The target is a bacterial type II toxin-antitoxin system HicB family antitoxin: MSHAPDEPEAIRDLAYYEAVPYLLVIESVERGGEWLRRAEYPELAGCAAEAHSAVEAMEKLEQERLRLLRQLWDRGAPIPVPRPPLSSAVAR

The starting binder is a nanobody: QVQLVESGGGSVQAGGSLRLSCAASGSDFRPRIMGWYRQAPGKQRELVAAIFTPTYKFYADFVKGRFTISRDNAKNTVYLQMNSLKPEDTAVYYCKALTGDYSGDGGVYSYWGQGTQVTVSS

This is the structural model for those sequences.
Amino acid sequence: MSHAPDEPEAIRDLAYYEAVPYLLVIESVERGGEWLRRAEYPELAGCAAEAHSAVEAMEKLEQERLRLLRQLWDRGAPIPVPRPPLSSAVAR
Amino acid sequence: QVQLVESGGGSVQAGGSLRLSCAASGSDFRPRIMGWYRQAPGKQRELVAAIFTPTYKFYADFVKGRFTISRDNAKNTVYLQMNSLKPEDTAVYYCKALTGDYSGDGGVYSYWGQGTQVTVSS
């Protein structure tokens, strides 16, 4: 006896998107005479946070990421899933 | 819920080494940021080192290459290798984990360990 045919594509739930390894960008920005750290997921439009330290900015960014993913999920909006970068594919 | 258990603290002479460990309980617990903070008596708790998945590491300026943070994702454990210890490193060292909550409320939670004492004698 053979197994049933392969299932169609797996159902994606919110937990799937919460585990996606979005690209993290961290930079320094100057605001009102102070240097801050800005952390961002460019693949999620508007997903960024700033703080006086990089770790604090990343902690705020994680809160913003989950808030945004929940918002997109609840609205039924498309949630980006990143593709491998072209330089990775060429460099193999 | 999640529990963080620190170990590896103790007393050591200046110049010595200690390795701190912090194990996180829970099969679905996959923190995106783990780190070490310290607090000396009468002082504010301060960041020592943090590790952000997959490879980003951050160290406070006072570490100056003396400490190395690392992580074993299979064991949900973060380590702090502390070399060239100085008396001013004397403090309670706390493990912190920041995670997204897969339980369905969508929150981001910080979890702290109970702390492990490090005492460096001159």

The site is mostly helical, mixing the target's nonpolar V55, M58 and L66 with its acidic E18, E59 and E62, beside loop residue L24. Numbering is sequential along each chain, with no antibody scheme, and all substitutions are in the binder. Structures and outcomes alike are computed, not measured in an assay.

Q: May I ask whether I33R+A50W+D105Y loosens the predicted hold?

A: Yes, it does. The binder's I33, in CDR1, rests on target M58 and E59, while its A50 (CDR2) and D105 (CDR3) only graze the surface. The bulkier replacements may not fit, though no reliable pose emerges to show it. The starting design remains our baseline.

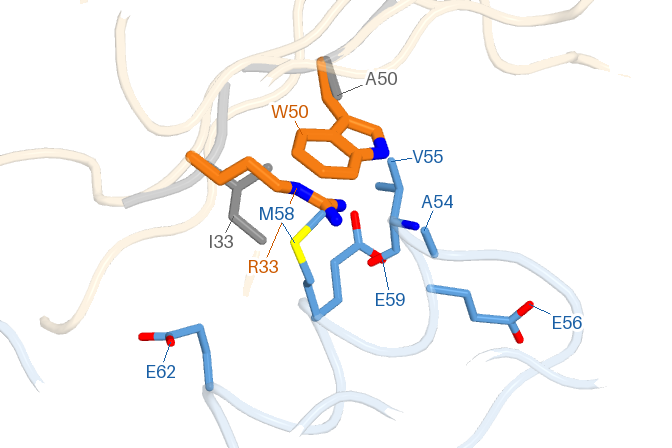
I33R+A50W overlaid on the earlier pose near target V55, M58 and E59, with old side chains gray, new ones orange and target residues blue. Each close-up shows one of several predicted models, with close polar atoms joined by dashes; the discussion ignores those that don't recur across predictions.

Q: With F58N+K96E, would the modelled grip be firmer?

A: No, less firm. In the baseline, CDR2's F58 covers target A54 and V55, and CDR3's K96 forms a salt bridge with target E59. Losing the ring and reversing the charge could each hurt.

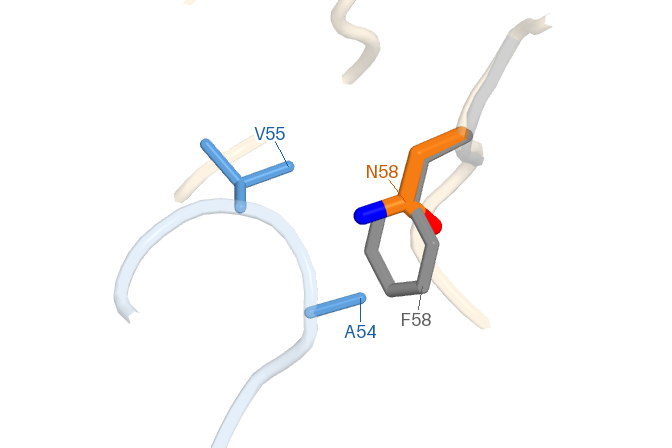
F58N overlaid on the earlier pose, beside target A54 and V55.

Q: Is predicted binding lower or higher after A50S+F52N+L98I?

A: Lower. CDR2's F52 lies against target L24, M58 and E62, and CDR3's L98 against target E59 and E62. Small, polar asparagine probably replaces the ring poorly, but this round cannot separate the three substitutions.

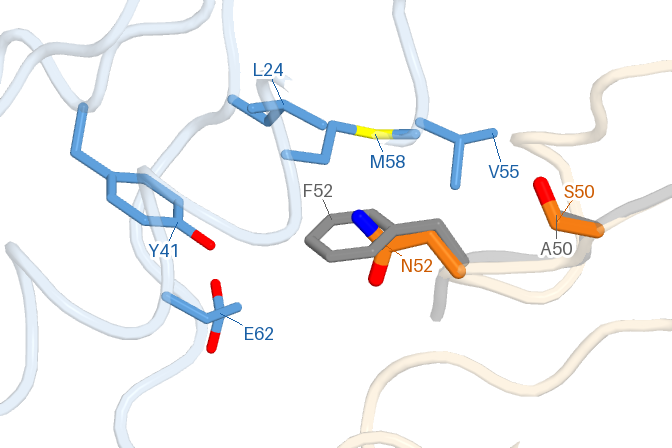
A50S+F52N on the earlier pose, near target L24, V55 and M58.

Q: Does R32D+V108Y reduce the computed hold?

A: Yes, it is reduced. CDR1's R32 pairs with target E62, which aspartate might repel. Tyrosine may also crowd the spot where CDR3's V108 meets target Q63 and L66.

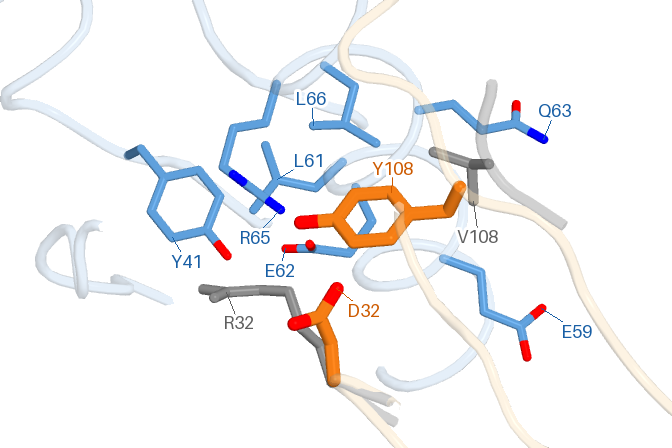
R32D+V108Y on the earlier pose, near target E62, Q63, R65 and L66.

Q: Would F58S+K96D be expected to hold more firmly?

A: No, less firmly. As in round two, a polar side chain replaces the ring over target A54 and V55, and an acid replaces the partner of target E59. Either could be responsible.

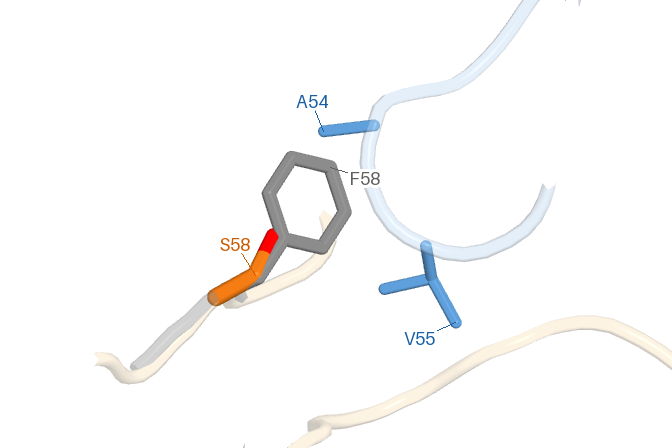
F58S on the earlier pose, beside target A54 and V55.

Q: Does predicted binding fall or rise with F29I+G100L?

A: It rises greatly. In CDR3, G100 only brushes target L66, whereas leucine supplies a nonpolar side chain that settles against it. The binder also gains hydrogen bonds from its Y102 to target E18 and its G106 backbone to target R70. CDR1's position 29 has no lasting contact before or after, so leucine seems the likelier contributor, though it is not tested alone. This becomes the baseline.

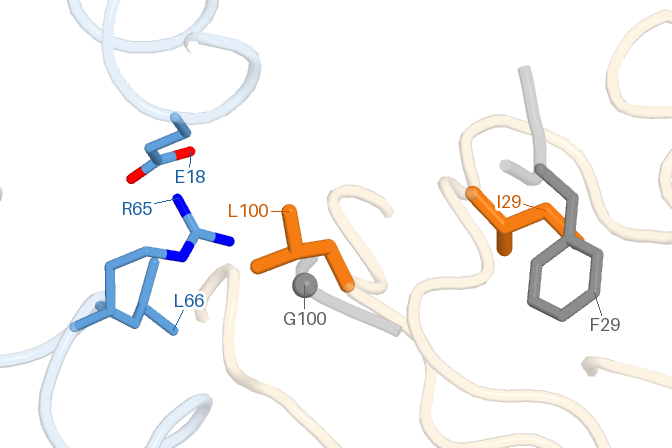
F29I+G100L, with target E18, R65 and L66.

Q: Does R30I+I33H weaken the modelled grip?

A: Yes, sharply. In CDR1, R30 merely skims target A15, E18 and A19, while I33 sits on target M58 and E59. A flat, more polar histidine may suit that seat poorly.

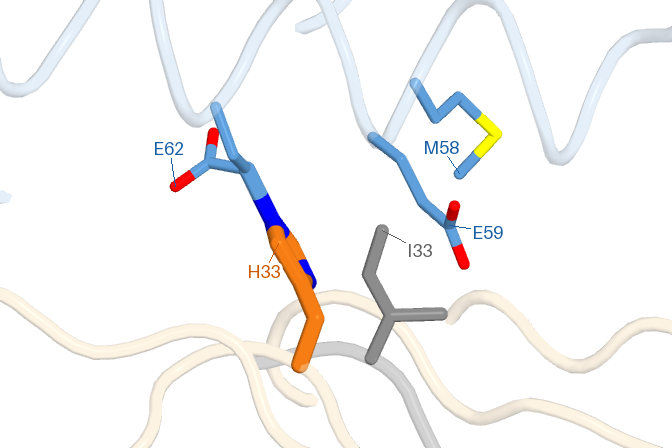
I33H, with target M58, E59 and E62.

Q: Given R32Y+F52L+G106S, would the predicted hold tighten?

A: No, it slackens greatly. Tyrosine cannot keep binder R32's salt bridge to target E62, and leucine offers target L24 and M58 less surface than phenylalanine. Serine might also disturb the CDR3 backbone bonded to target R70.

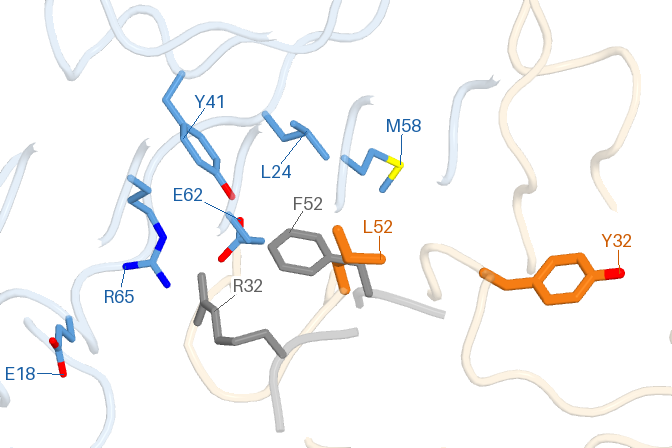
R32Y+F52L, with target L24, M58, E62 and R65.

Q: Is computed binding lower or higher after R32L+P54N+V108A?

A: Higher. The binder's L32 still leans on target E62, giving up the salt bridge but removing a positive charge near target R65, which may repay the loss. Its A108 keeps a backbone hydrogen bond to target Q63 while shedding valine's packing, and CDR2's position 54 has no steady contact either way. Binder F58 also loses target M58, and binder G106 loses target R70, so contacts explain the gain only partly. All three substitutions join the baseline.

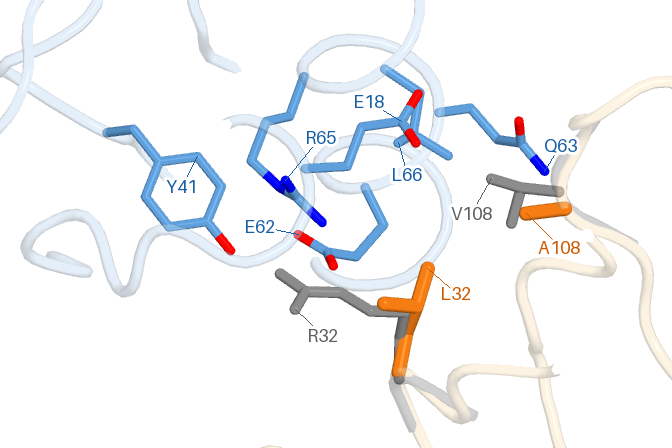
R32L+V108A, with target E62, Q63, R65 and L66.

Q: Does D101P+G106S lessen the expected hold?

A: Yes, by a lot. Neither CDR3 residue steadily touches the target in this baseline, so contacts do not explain it. Adding proline and removing glycine may restrict the loop's shape.

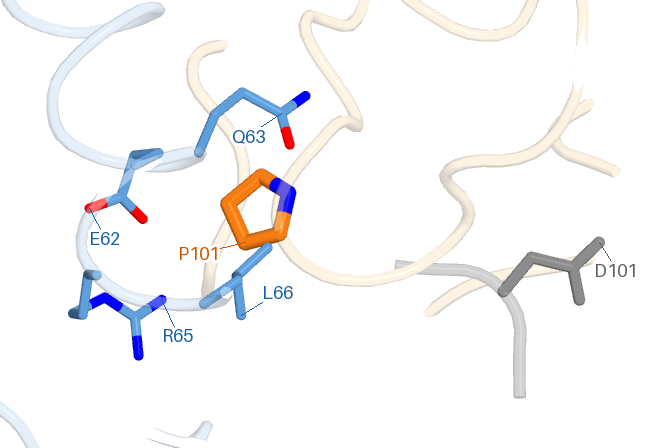
D101P on the earlier pose, near target E62, R65 and L66.

Q: Would L100F+Y102K give a firmer modelled grip?

A: No, a far weaker one. The binder's L100 nestles against target E18 and L66, while its Y102 touches target A15 and hydrogen-bonds to E18. Phenylalanine may be too bulky, and lysine, although opposite in charge to E18, lacks tyrosine's ring.

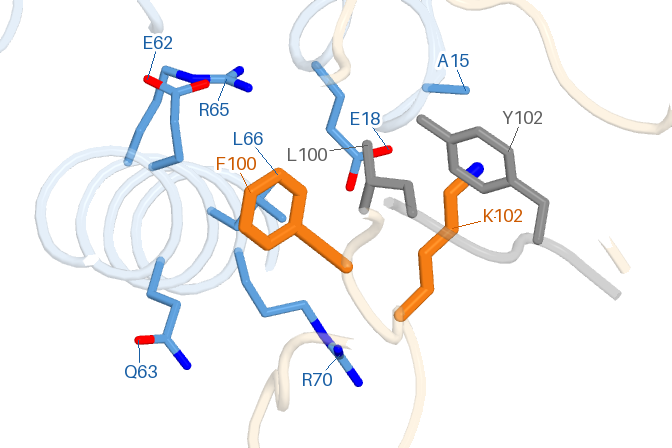
L100F+Y102K, with target A15, E18 and L66.

Q: Does predicted affinity go down or up with Y56E+L100H?

A: Far down. CDR2's Y56 lies on target L24 and hydrogen-bonds to its backbone. Both substitutions put more polar groups where the baseline meets target leucines, L24 and L66, which is a plausible cost.

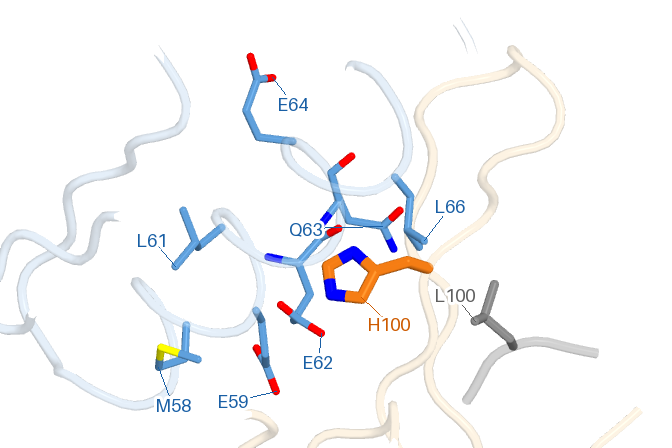
L100H on the earlier pose, near target E62, Q63 and L66.

Q: Does F52N+Y56F+Y109K loosen the computed hold?

A: Yes, severely. The binder loses the ring resting on target M58 and the hydroxyl that probably bonds to target L24. CDR3's Y109 has no stable contact to lose, and the variant cannot be placed reliably.

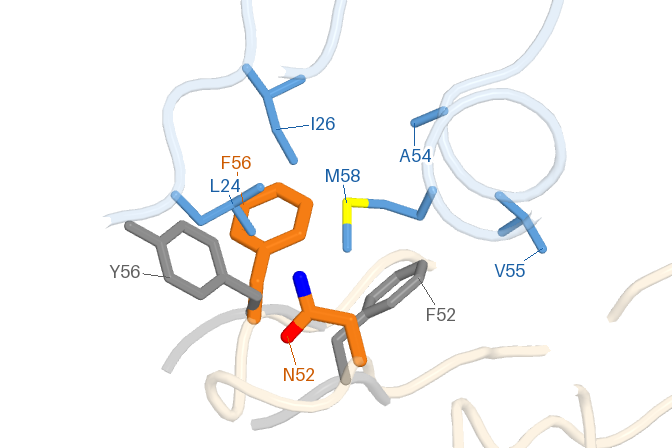
F52N+Y56F on the earlier pose, near target L24, I26 and M58.

Q: With I33P+A108L, would the predicted grip be stronger?

A: No, much weaker. The binder's P33 gives up isoleucine's contacts with target M58, E59 and E62, and its L108 trades the bond to target Q63 for packing against L66. The pose shifts, and binder L98 and Y102 come away from target E62 and A15, respectively.

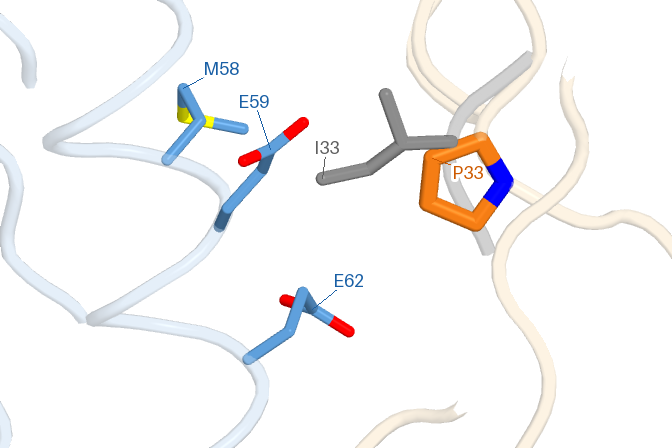
I33P, with target M58, E59 and E62.

Q: Is modelled binding lower or higher after R30M+I33Y?

A: Much lower. The binder's M30 touches target A19 just as arginine does. Its Y33 gains a hydrogen bond to target E59 but leaves M58 and E62, and its A50 loses target V55. The new bond apparently cannot make up for the lost packing.

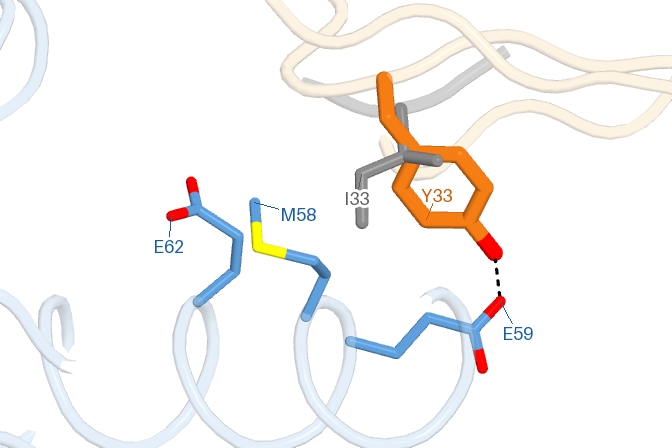
I33Y, with target M58, E59 and E62.

Q: Does Y56F+G104S+D105G reduce the expected hold?

A: Yes, greatly. As in round thirteen, phenylalanine keeps the ring but lacks a hydroxyl to offer the backbone of target L24. The two CDR3 positions have no steady contacts, though changing them could reshape the loop.

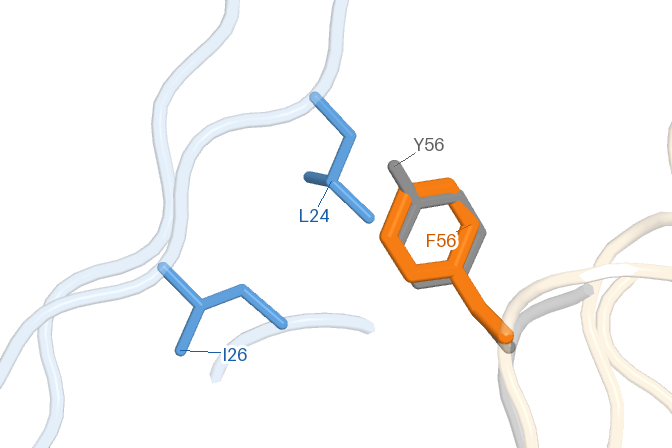
Y56F, with target L24 and I26.

Q: Would R30K+Y56R+Y102F be predicted to hold more firmly?

A: No, far less firmly. The binder's K30 loses target A19, its R56 bonds to the backbone of target Y22 instead of L24, and its F102 moves from target A15 and E18 to Q63 and R67. The pose shifts, and packing on target V55, M58 and E62 is partly lost, which may outweigh the new contacts.

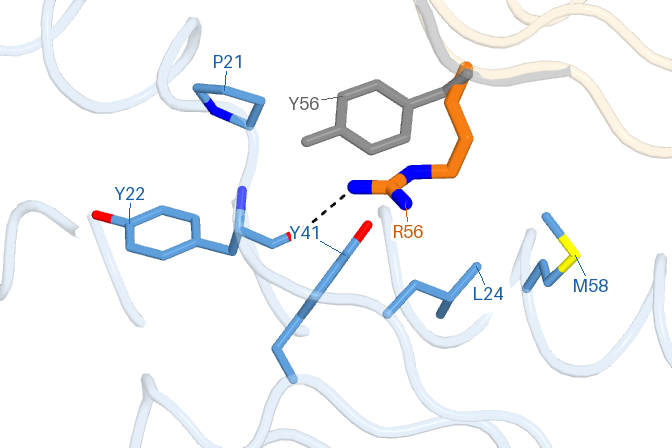
Y56R, with the old binder overlaid on the new pose, near target Y22 and L24.

Q: Does computed binding fall or rise with L32N+F52Y+K96V?

A: It falls steeply. Valine cannot form the salt bridge to target E59, and the other substitutions add polarity where the binder presses on target E62 and M58. With no dependable pose, the share of each is unclear.

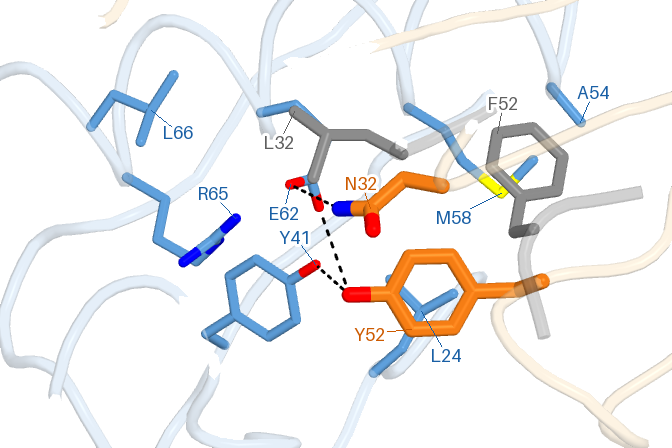
L32N+F52Y, with target L24, M58 and E62.

The best design comes from round nine, carries F29I+R32L+P54N+G100L+V108A, and is predicted to bind far better than the start, with a confidently modelled interface: QVQLVESGGGSVQAGGSLRLSCAASGSDIRPLIMGWYRQAPGKQRELVAAIFTNTYKFYADFVKGRFTISRDNAKNTVYLQMNSLKPEDTAVYYCKALTLDYSGDGGAYSYWGQGTQVTVSS

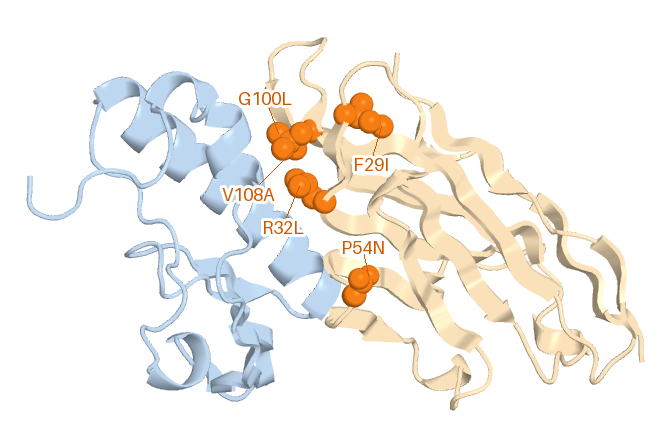
The final complex, with the target pale blue, the binder pale orange and side chains that differ from the start as orange spheres.

What, then, does this target want? Every round changes several residues, so the lessons for single positions are inferences. The predictions favor nonpolar packing along the helical surface, even against its glutamates: aliphatic binder residues L32, I33 and L98 around target E62, a leucine at binder position 100 against target L66, and the binder's aromatic F52 and F58 over target M58, A54 and V55.

They also favor a few well-placed polar groups: binder K96 opposite target E59, and binder tyrosines 56 and 102 bonding to the target's L24 backbone and E18. A small residue seems sufficient at binder position 108, whose backbone reaches target Q63. The predictions disfavor designs that put an acid at binder position 96, replace I33 or L100, strip the rings from 52 or 58, or remove the hydroxyls from 56 or 102.